Designing a minibinder against holo-[acyl-carrier-protein] synthase

How does a small protein hold on to a surface that is partly oily and partly charged? This site on holo-[acyl-carrier-protein] synthase, from unclassified Actinomycetota, combines strands rich in nonpolar side chains with acidic and basic groups. A partner must fit that surface while compensating any polar groups it takes away from water. All structures and binding effects described here are a prediction model's estimates, not measurements.

The target sequence is: MSEENAAGIFSAGNISGIGIDIIEISRIKDVIEKNPGFLNRIYSVEEIKYCTMKKNPEVRYICFAQRFAAKEAAAKALGTGLGKYFSFKEISVENGPDGKPCIVLAGKAKKYCRKNNIISFHLSLSATKKNAIAFAIAFS

The starting binder, of 82 residues, is: SSKEAEAKLFSKLAKALLEVVGPDIKDSKEVAEYLKKNPEKKEALEKGVEKPLNEYAKELGLKKPKKFVIKLTDKGFYIVPE

Predicted starting complex, target first:
Amino acid sequence: MSEENAAGIFSAGNISGIGIDIIEISRIKDVIEKNPGFLNRIYSVEEIKYCTMKKNPEVRYICFAQRFAAKEAAAKALGTGLGKYFSFKEISVENGPDGKPCIVLAGKAKKYCRKNNIISFHLSLSATKKNAIAFAIAFS
Amino acid sequence: SSKEAEAKLFSKLAKALLEVVGPDIKDSKEVAEYLKKNPEKKEALEKGVEKPLNEYAKELGLKKPKKFVIKLTDKGFYIVPE
């Protein structure tokens, strides 16, 4: 597939979409506790390692809930959603040197973004007492 | 800086959402259902995110979109430039 070389699309860049996800932390806790396969189905090895290093169990559930929300938010920013197009593991969160969370793409998600000229994401994670919240912005 | 602009944007988007749907929202499915039932609130949110997103695009040297539209799904919503 040929690259778009129109000055307006390539040189300036664009906001392609914005995804937002809000989920109850207790819902993620319940699914993890009731379904032993859930972690390995939804999260990358890196995400599992990162979250399980947290000593406090409540902090671990916040970590997992935030990453779940991030995957959903990123897929919404793409306009695709998850499940049909990509597995949850193909959109993961890794932390940069300053601790900033970033979207990392693999497999079909990476190919989809390459085909559709999605060059990067900006991600924000937060939480309240009850909810994990993610905002994702896709750029083309 | 890009980090400061990003933080400012996300703060303003969160404020716009809260002003439209209120503080009692449990998840994004609930937001989508509310906006489906209240199209004037959906329009208000679309307008409320326009200026913050345009300011953010300007700060980063990106193309300024004409407007932003909320797309509703069974699991929530997302925002696209039009």

Each mutant is made from and compared with the parent sequence, meaning the best design so far.

Binder Asp27, in a loop, forms a salt bridge with target Arg27. Is Asp27→Asn a gain or a loss for predicted binding? Seemingly neither, so the parent sequence stays. Asn27 hydrogen-bonds to target Glu24 instead, and one polar contact probably makes up for the other.

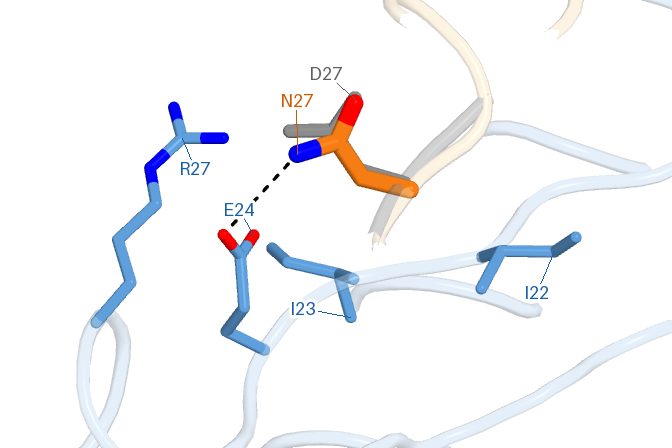
Asp27→Asn near target Glu24 and Arg27, with the old side chain gray, the new one orange and target residues blue. Dashes in these pictures mark polar contacts in a single prediction; only those that persist from model to model count as bonds in the text.

Val80, in the binder's second strand, grazes target Ser16. Is Val80→Trp predicted to make a weaker or stronger partner? Much weaker, it appears. The indole brushes target Ser16, Gly17 and Ala77 through Gly79, while binder Ser28 gains packing against target Asp21. The ring may be too bulky to settle here, though the contacts show no clear cause.

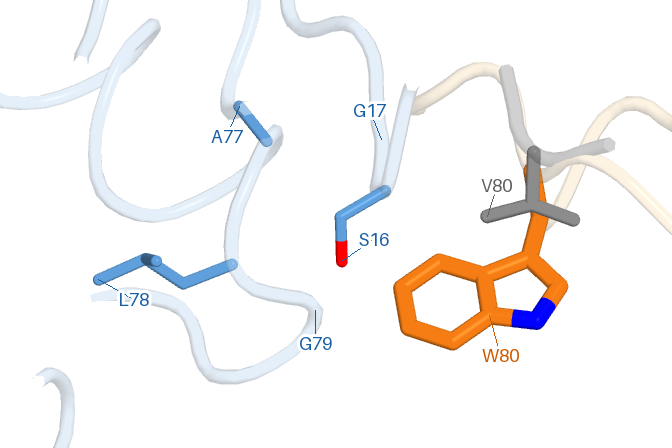
Val80→Trp beside target Ser16, Gly17, Ala77, Leu78 and Gly79.

Leu60, in the binder's third helix, lightly touches target His122. Is Leu60→Asn bad news for modelled binding? Yes, very bad. Asn60 has no lasting target contact. Binder Leu62 leaves target Gly13 and Phe139, and binder Lys63 loses its backbone hydrogen bond with Gly13. Despite some new packing by the first helix, the polar replacement seems to unsettle the adjoining loop.

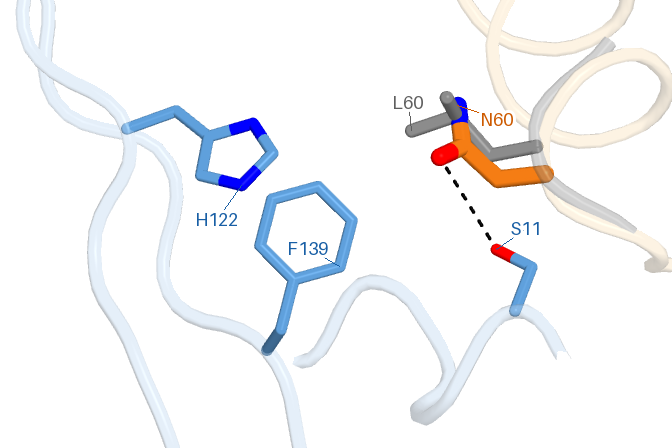
Leu60→Asn with target Ser11, His122 and Phe139.

Phe77, in the binder's second strand, rests against target Ile20. Is Phe77→Gln expected to enhance or reduce affinity? To reduce it sharply. Gln77 only skims target Ile20 and Lys76, although binder Leu62 picks up target Ile15. A polar amide is probably a poor substitute for a ring covering an isoleucine.

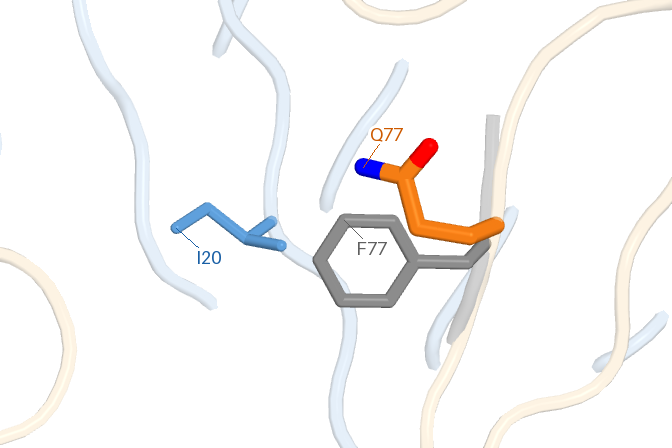
Phe77→Gln next to target Ile20.

Leu17, in the binder's first helix, just reaches target Ile22. Does Leu17→Asp make the binder stick better in the prediction? No, it makes binding far worse, and the binder can no longer be placed reliably. A charge in this nonpolar position may be costly to bury, or may disturb the binder's own fold.

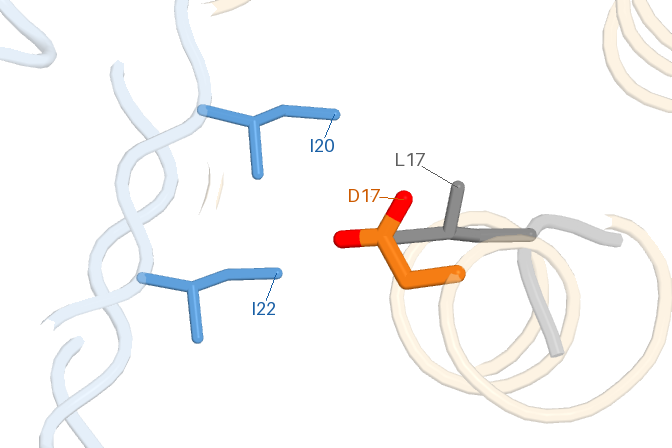
Leu17→Asp laid onto the earlier design's pose, near target Ile20 and Ile22.

Leu53, in the binder's third helix, lies against target Ile18. Is Leu53→Phe a gain or a loss for computed binding? Seemingly a large loss. No trustworthy bound arrangement emerges. Both side chains are hydrophobic, so the trouble is likely the size and rigid shape of the ring.

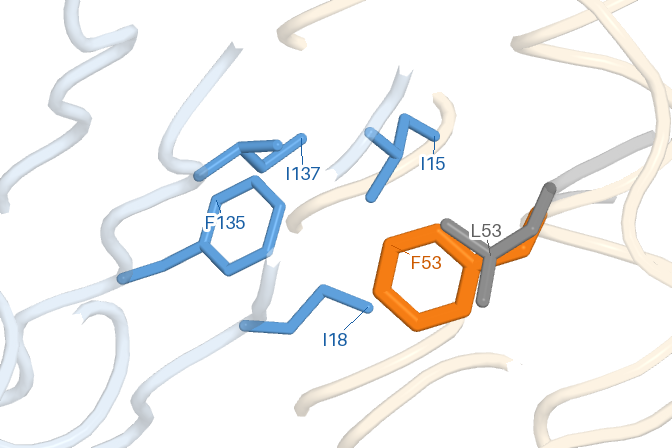
Leu53→Phe among target Ile15, Ile18, Phe135 and Ile137.

Phe10, in the binder's first helix, nestles against target Leu123, Ser124, Phe135 and Ile137. Is the Phe10→Leu mutant modelled as a weaker or stronger partner? Far weaker. Its position on the target becomes uncertain, which suggests that the smaller leucine cannot replace the ring as an anchor.

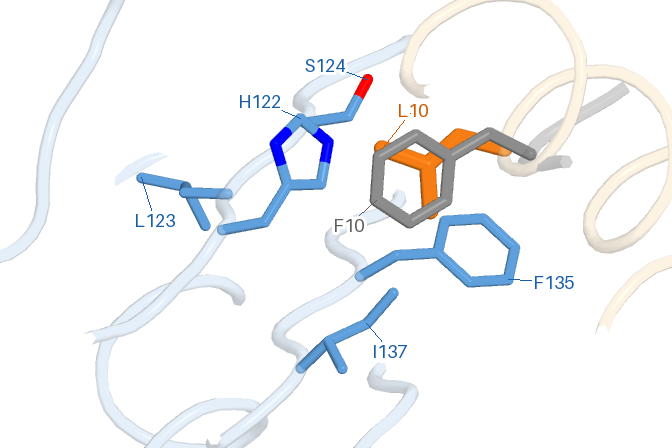
Phe10→Leu facing target Leu123, Ser124, Phe135 and Ile137.

Glu6, in the binder's first helix, forms a salt bridge with target Lys100 and both touches and hydrogen-bonds to target His122. Is Glu6→Lys bad news for predicted binding? No, neither good nor bad. Lys6 puts a positive charge near that of Lys100, and binder Lys63 and Pro81 lose contacts. However, binder Tyr56 and Leu60 gain packing on target His122, and Leu60 on target Phe139, which may offset the cost.

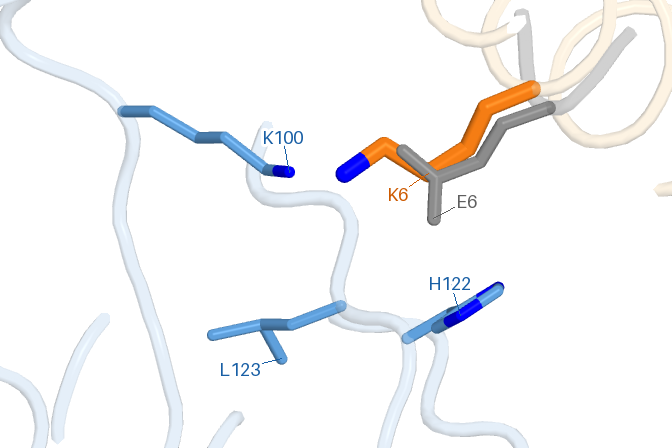
Glu6→Lys near target Lys100, His122 and Leu123.

Lys29, in the binder's second helix, has no consistent contact with the target. Is Lys29→Glu expected to enhance or reduce affinity? To enhance it, and this mutant becomes the parent sequence. Glu29 lightly touches target Arg27, and the backbone of binder Lys75 gains a hydrogen bond to target Lys76. Binder Asp27 now sits near the like charge of target Glu24. The benefit plausibly comes from exchanging a positive charge for a negative one near the arginine.

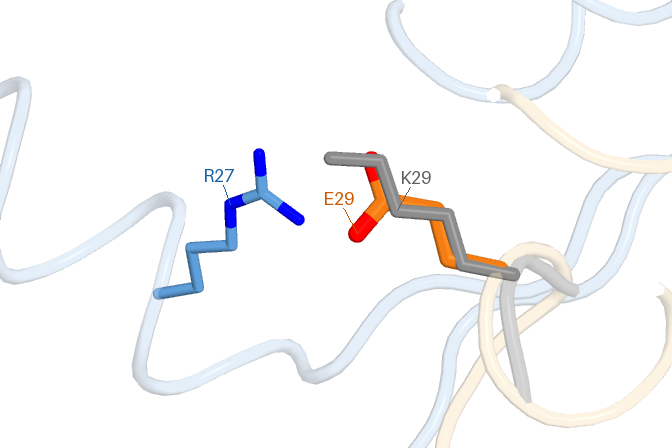
Lys29→Glu beside target Arg27.

In this parent sequence, binder Phe10 still meets target Leu123, Ser124, Phe135 and Ile137. Is Phe10→Trp a predicted gain or loss? Seemingly a loss. Of those partners Trp10 keeps only Phe135, though binder Leu62 adds target Ile15. Aromatic character alone appears insufficient, and the larger ring probably fits less snugly.

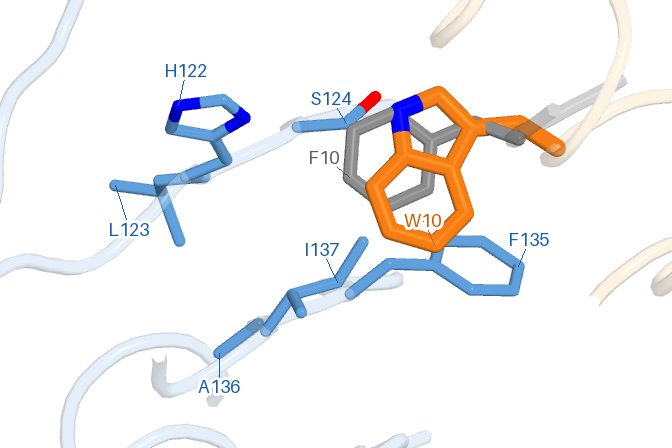
Phe10→Trp with target Leu123, Ser124, Phe135 and Ile137.

Ser2, at the start of the binder's first helix, brushes target His122. Does Ser2→Lys give a weaker or stronger partner in the model? Apparently neither. Lys2 finds no stable target contact and presumably points into solvent.

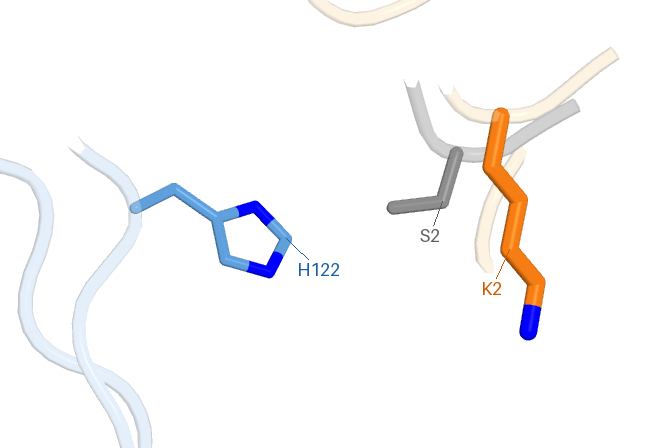
Ser2→Lys near target His122.

With Glu29 in the binder, its Asp27 lies close to the negative charge of target Glu24. Is Asp27→Asn predicted to make a weaker or stronger partner here? Stronger, it appears, and it joins Glu29 in the parent sequence. Asn27 hydrogen-bonds to Glu24 and packs against it. The same mutation is neutral in the starting design, where it costs a salt bridge. Here Glu29 can pair with target Arg27, so the amide probably relieves repulsion at little expense.

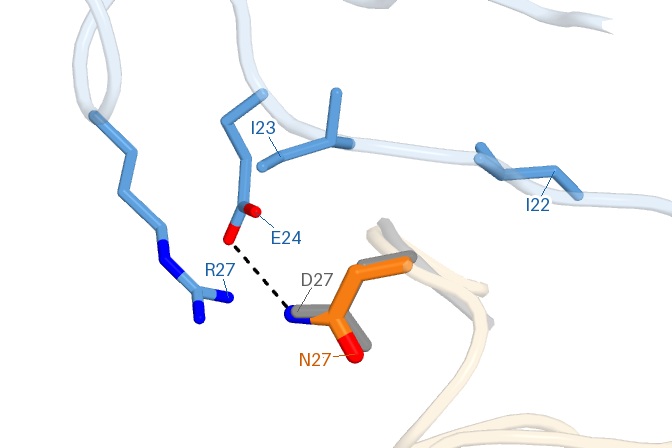
Asp27→Asn alongside target Ile22, Ile23, Glu24 and Arg27.

Ile79, in the binder's second strand, meets target Ile18 through both packing and a backbone hydrogen bond. Is Ile79→Leu bad news for computed binding? No, it is about even, and Ile79 stays. Leu79 keeps both interactions, while binder Phe68 replaces binder Tyr56 against target Ile15. A similar nonpolar side chain seems compatible with the same strand pairing.

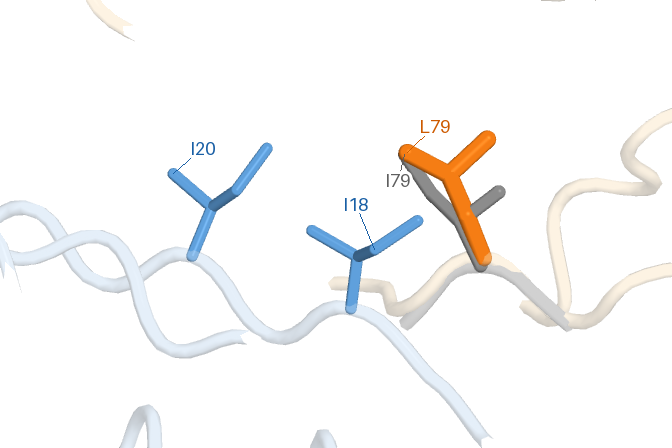
Ile79→Leu beside target Ile18 and Ile20.

Binder Ser2 still makes only glancing contact with target His122. Is Ser2→Lys expected to enhance or reduce affinity in the present parent sequence? Neither, once again. The lysine holds on to nothing in the target, and binder Tyr56 slips off target Ile15 with little apparent consequence.

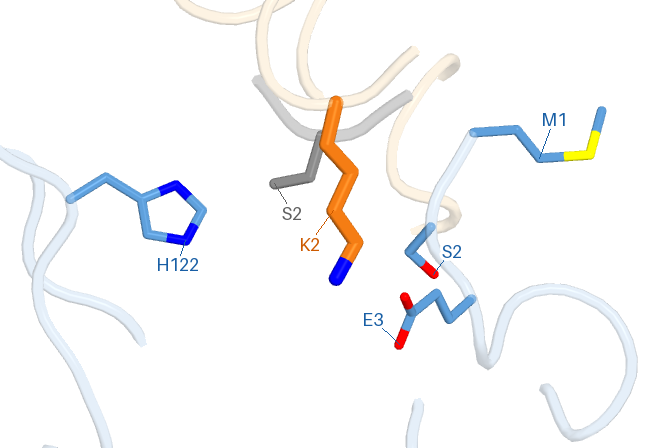
Binder Ser2→Lys with the target's own Met1, Ser2, Glu3 and His122.

Binder Phe10 remains seated on target Leu123, Ser124, Phe135 and Ile137. Does Phe10→Leu improve predicted binding with Asn27 and Glu29 in the binder? No, it makes it far worse. Leu10 retains only Phe135, which binder Leu9 now also touches, and Asn27 loses its packing on target Glu24. With both smaller and larger replacements faring worse, this patch seems matched to phenylalanine.

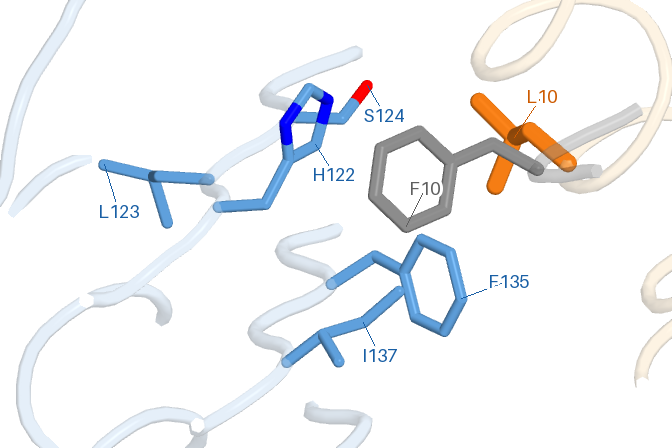
Phe10→Leu near target His122, Leu123, Ser124, Phe135 and Ile137.

Gly76, in a binder loop, scarcely meets target Lys76. Is Gly76→Tyr a gain or a loss for modelled binding? Seemingly a heavy loss. The tyrosine lies against that lysine, and binder Ser28 gains a hydrogen bond to it. But binder Lys75 loses its backbone bond to the same residue, and binder Asn27 parts from target Glu24. Glycine may allow a loop shape that tyrosine cannot adopt.

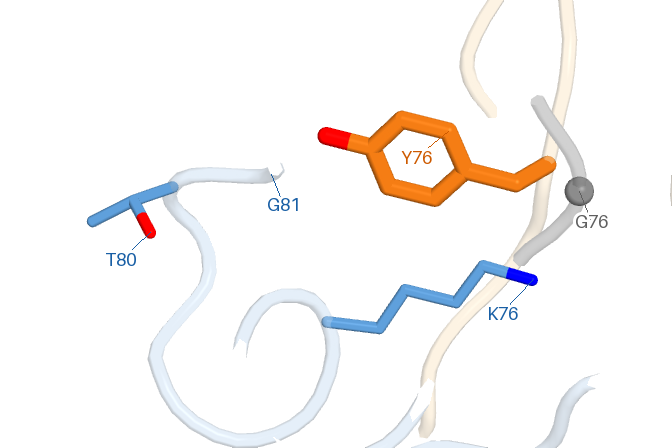
Binder Gly76→Tyr beside target Lys76, Thr80 and Gly81.

Binder Leu60 sits at the fringe of target His122. Is the Leu60→Val mutant predicted to be a weaker or stronger partner? Apparently neither. Val60 makes no persistent target contact. Binder Glu6 loses its hydrogen bond to His122, and binder Tyr56 leaves target Ile15 and Ile137, while binder Leu9 picks up Ile137. Set beside the asparagine result, this suggests that nonpolar character matters more here than direct contact, perhaps by supporting the binder's fold.

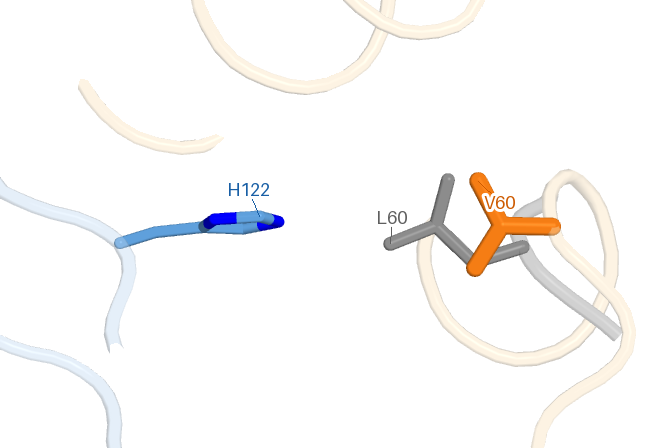
Leu60→Val near target His122.

Lys3, in the binder's first helix, forms a salt bridge with target Asp98. Is Lys3→Met bad news for predicted binding? No, neither good nor bad. Met3 gives up the bridge and finds no replacement. That ion pair is probably exposed to water and worth little.

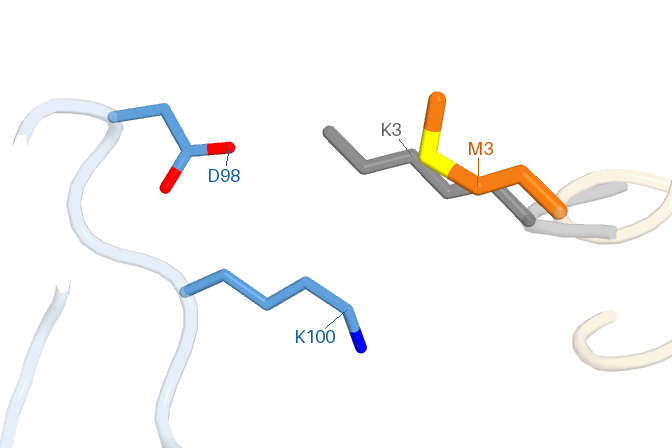
Lys3→Met with target Asp98 and Lys100.

Tyr56, in the binder's third helix, covers target Ile15, Ile137 and Phe139 and hydrogen-bonds to target His122. Is Tyr56→Met expected to enhance or reduce affinity? To reduce it greatly. Met56 keeps the isoleucines but loses Phe139 and the hydrogen bond, and binder Lys75 loses its backbone bond to target Lys76. Tyrosine likely suits this spot because it supplies both a broad ring and a hydroxyl.

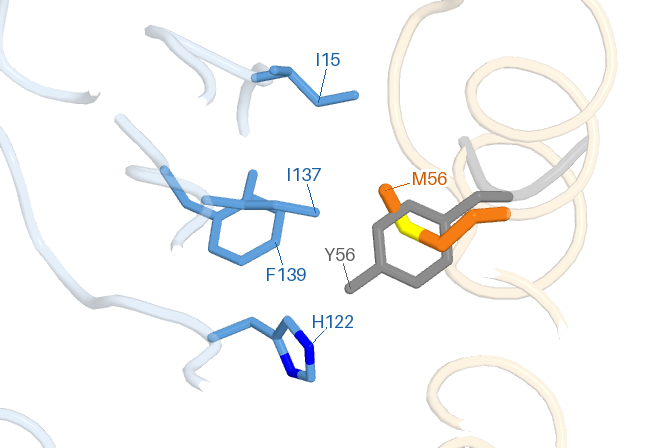
Tyr56→Met among target Ile15, His122, Ile137 and Phe139.

The best design overall carries Lys29→Glu and Asp27→Asn and is predicted to bind better than the start. In its confidently modelled interface, Glu29 forms a salt bridge with target Arg27, and Asn27 hydrogen-bonds to target Glu24.

Its sequence is: SSKEAEAKLFSKLAKALLEVVGPDIKNSEEVAEYLKKNPEKKEALEKGVEKPLNEYAKELGLKKPKKFVIKLTDKGFYIVPE

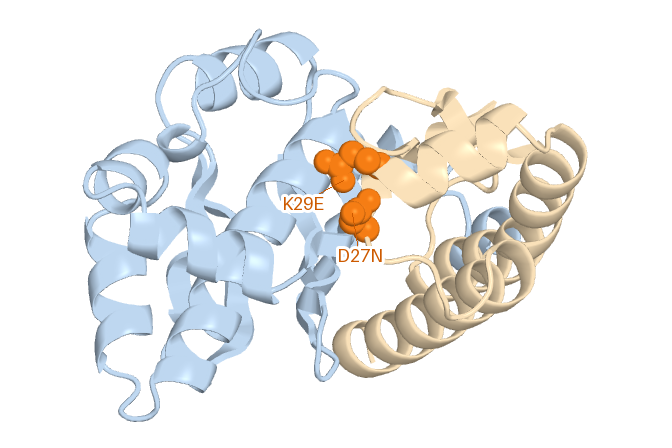
The whole final complex, with the target pale blue, the binder pale orange and the changed side chains, Asn27 and Glu29, as orange spheres.

What does this target want from a binder? The predictions favor closely fitted, largely nonpolar side chains over its strands: Phe10 by target Phe135 and Ile137, Leu53 on target Ile18, Phe77 on target Ile20, and Tyr56 reaching target Phe139 and His122. Backbone hydrogen bonds from binder Ser28, Lys63 and Ile79 accompany this packing. Near target Glu24 and Arg27, they favor an acid at binder position 29 and, once that is present, a neutral amide at 27.

Binder positions 2, 3, 6 and 79 tolerate the mutations tried, and position 60 accepts valine. The predictions argue against resizing the binder's Phe10, removing the rings at 56 or 77, placing polar groups at 17 or 60, and adding bulky rings at 53, 76 or 80, even where the original residue hardly touches the target.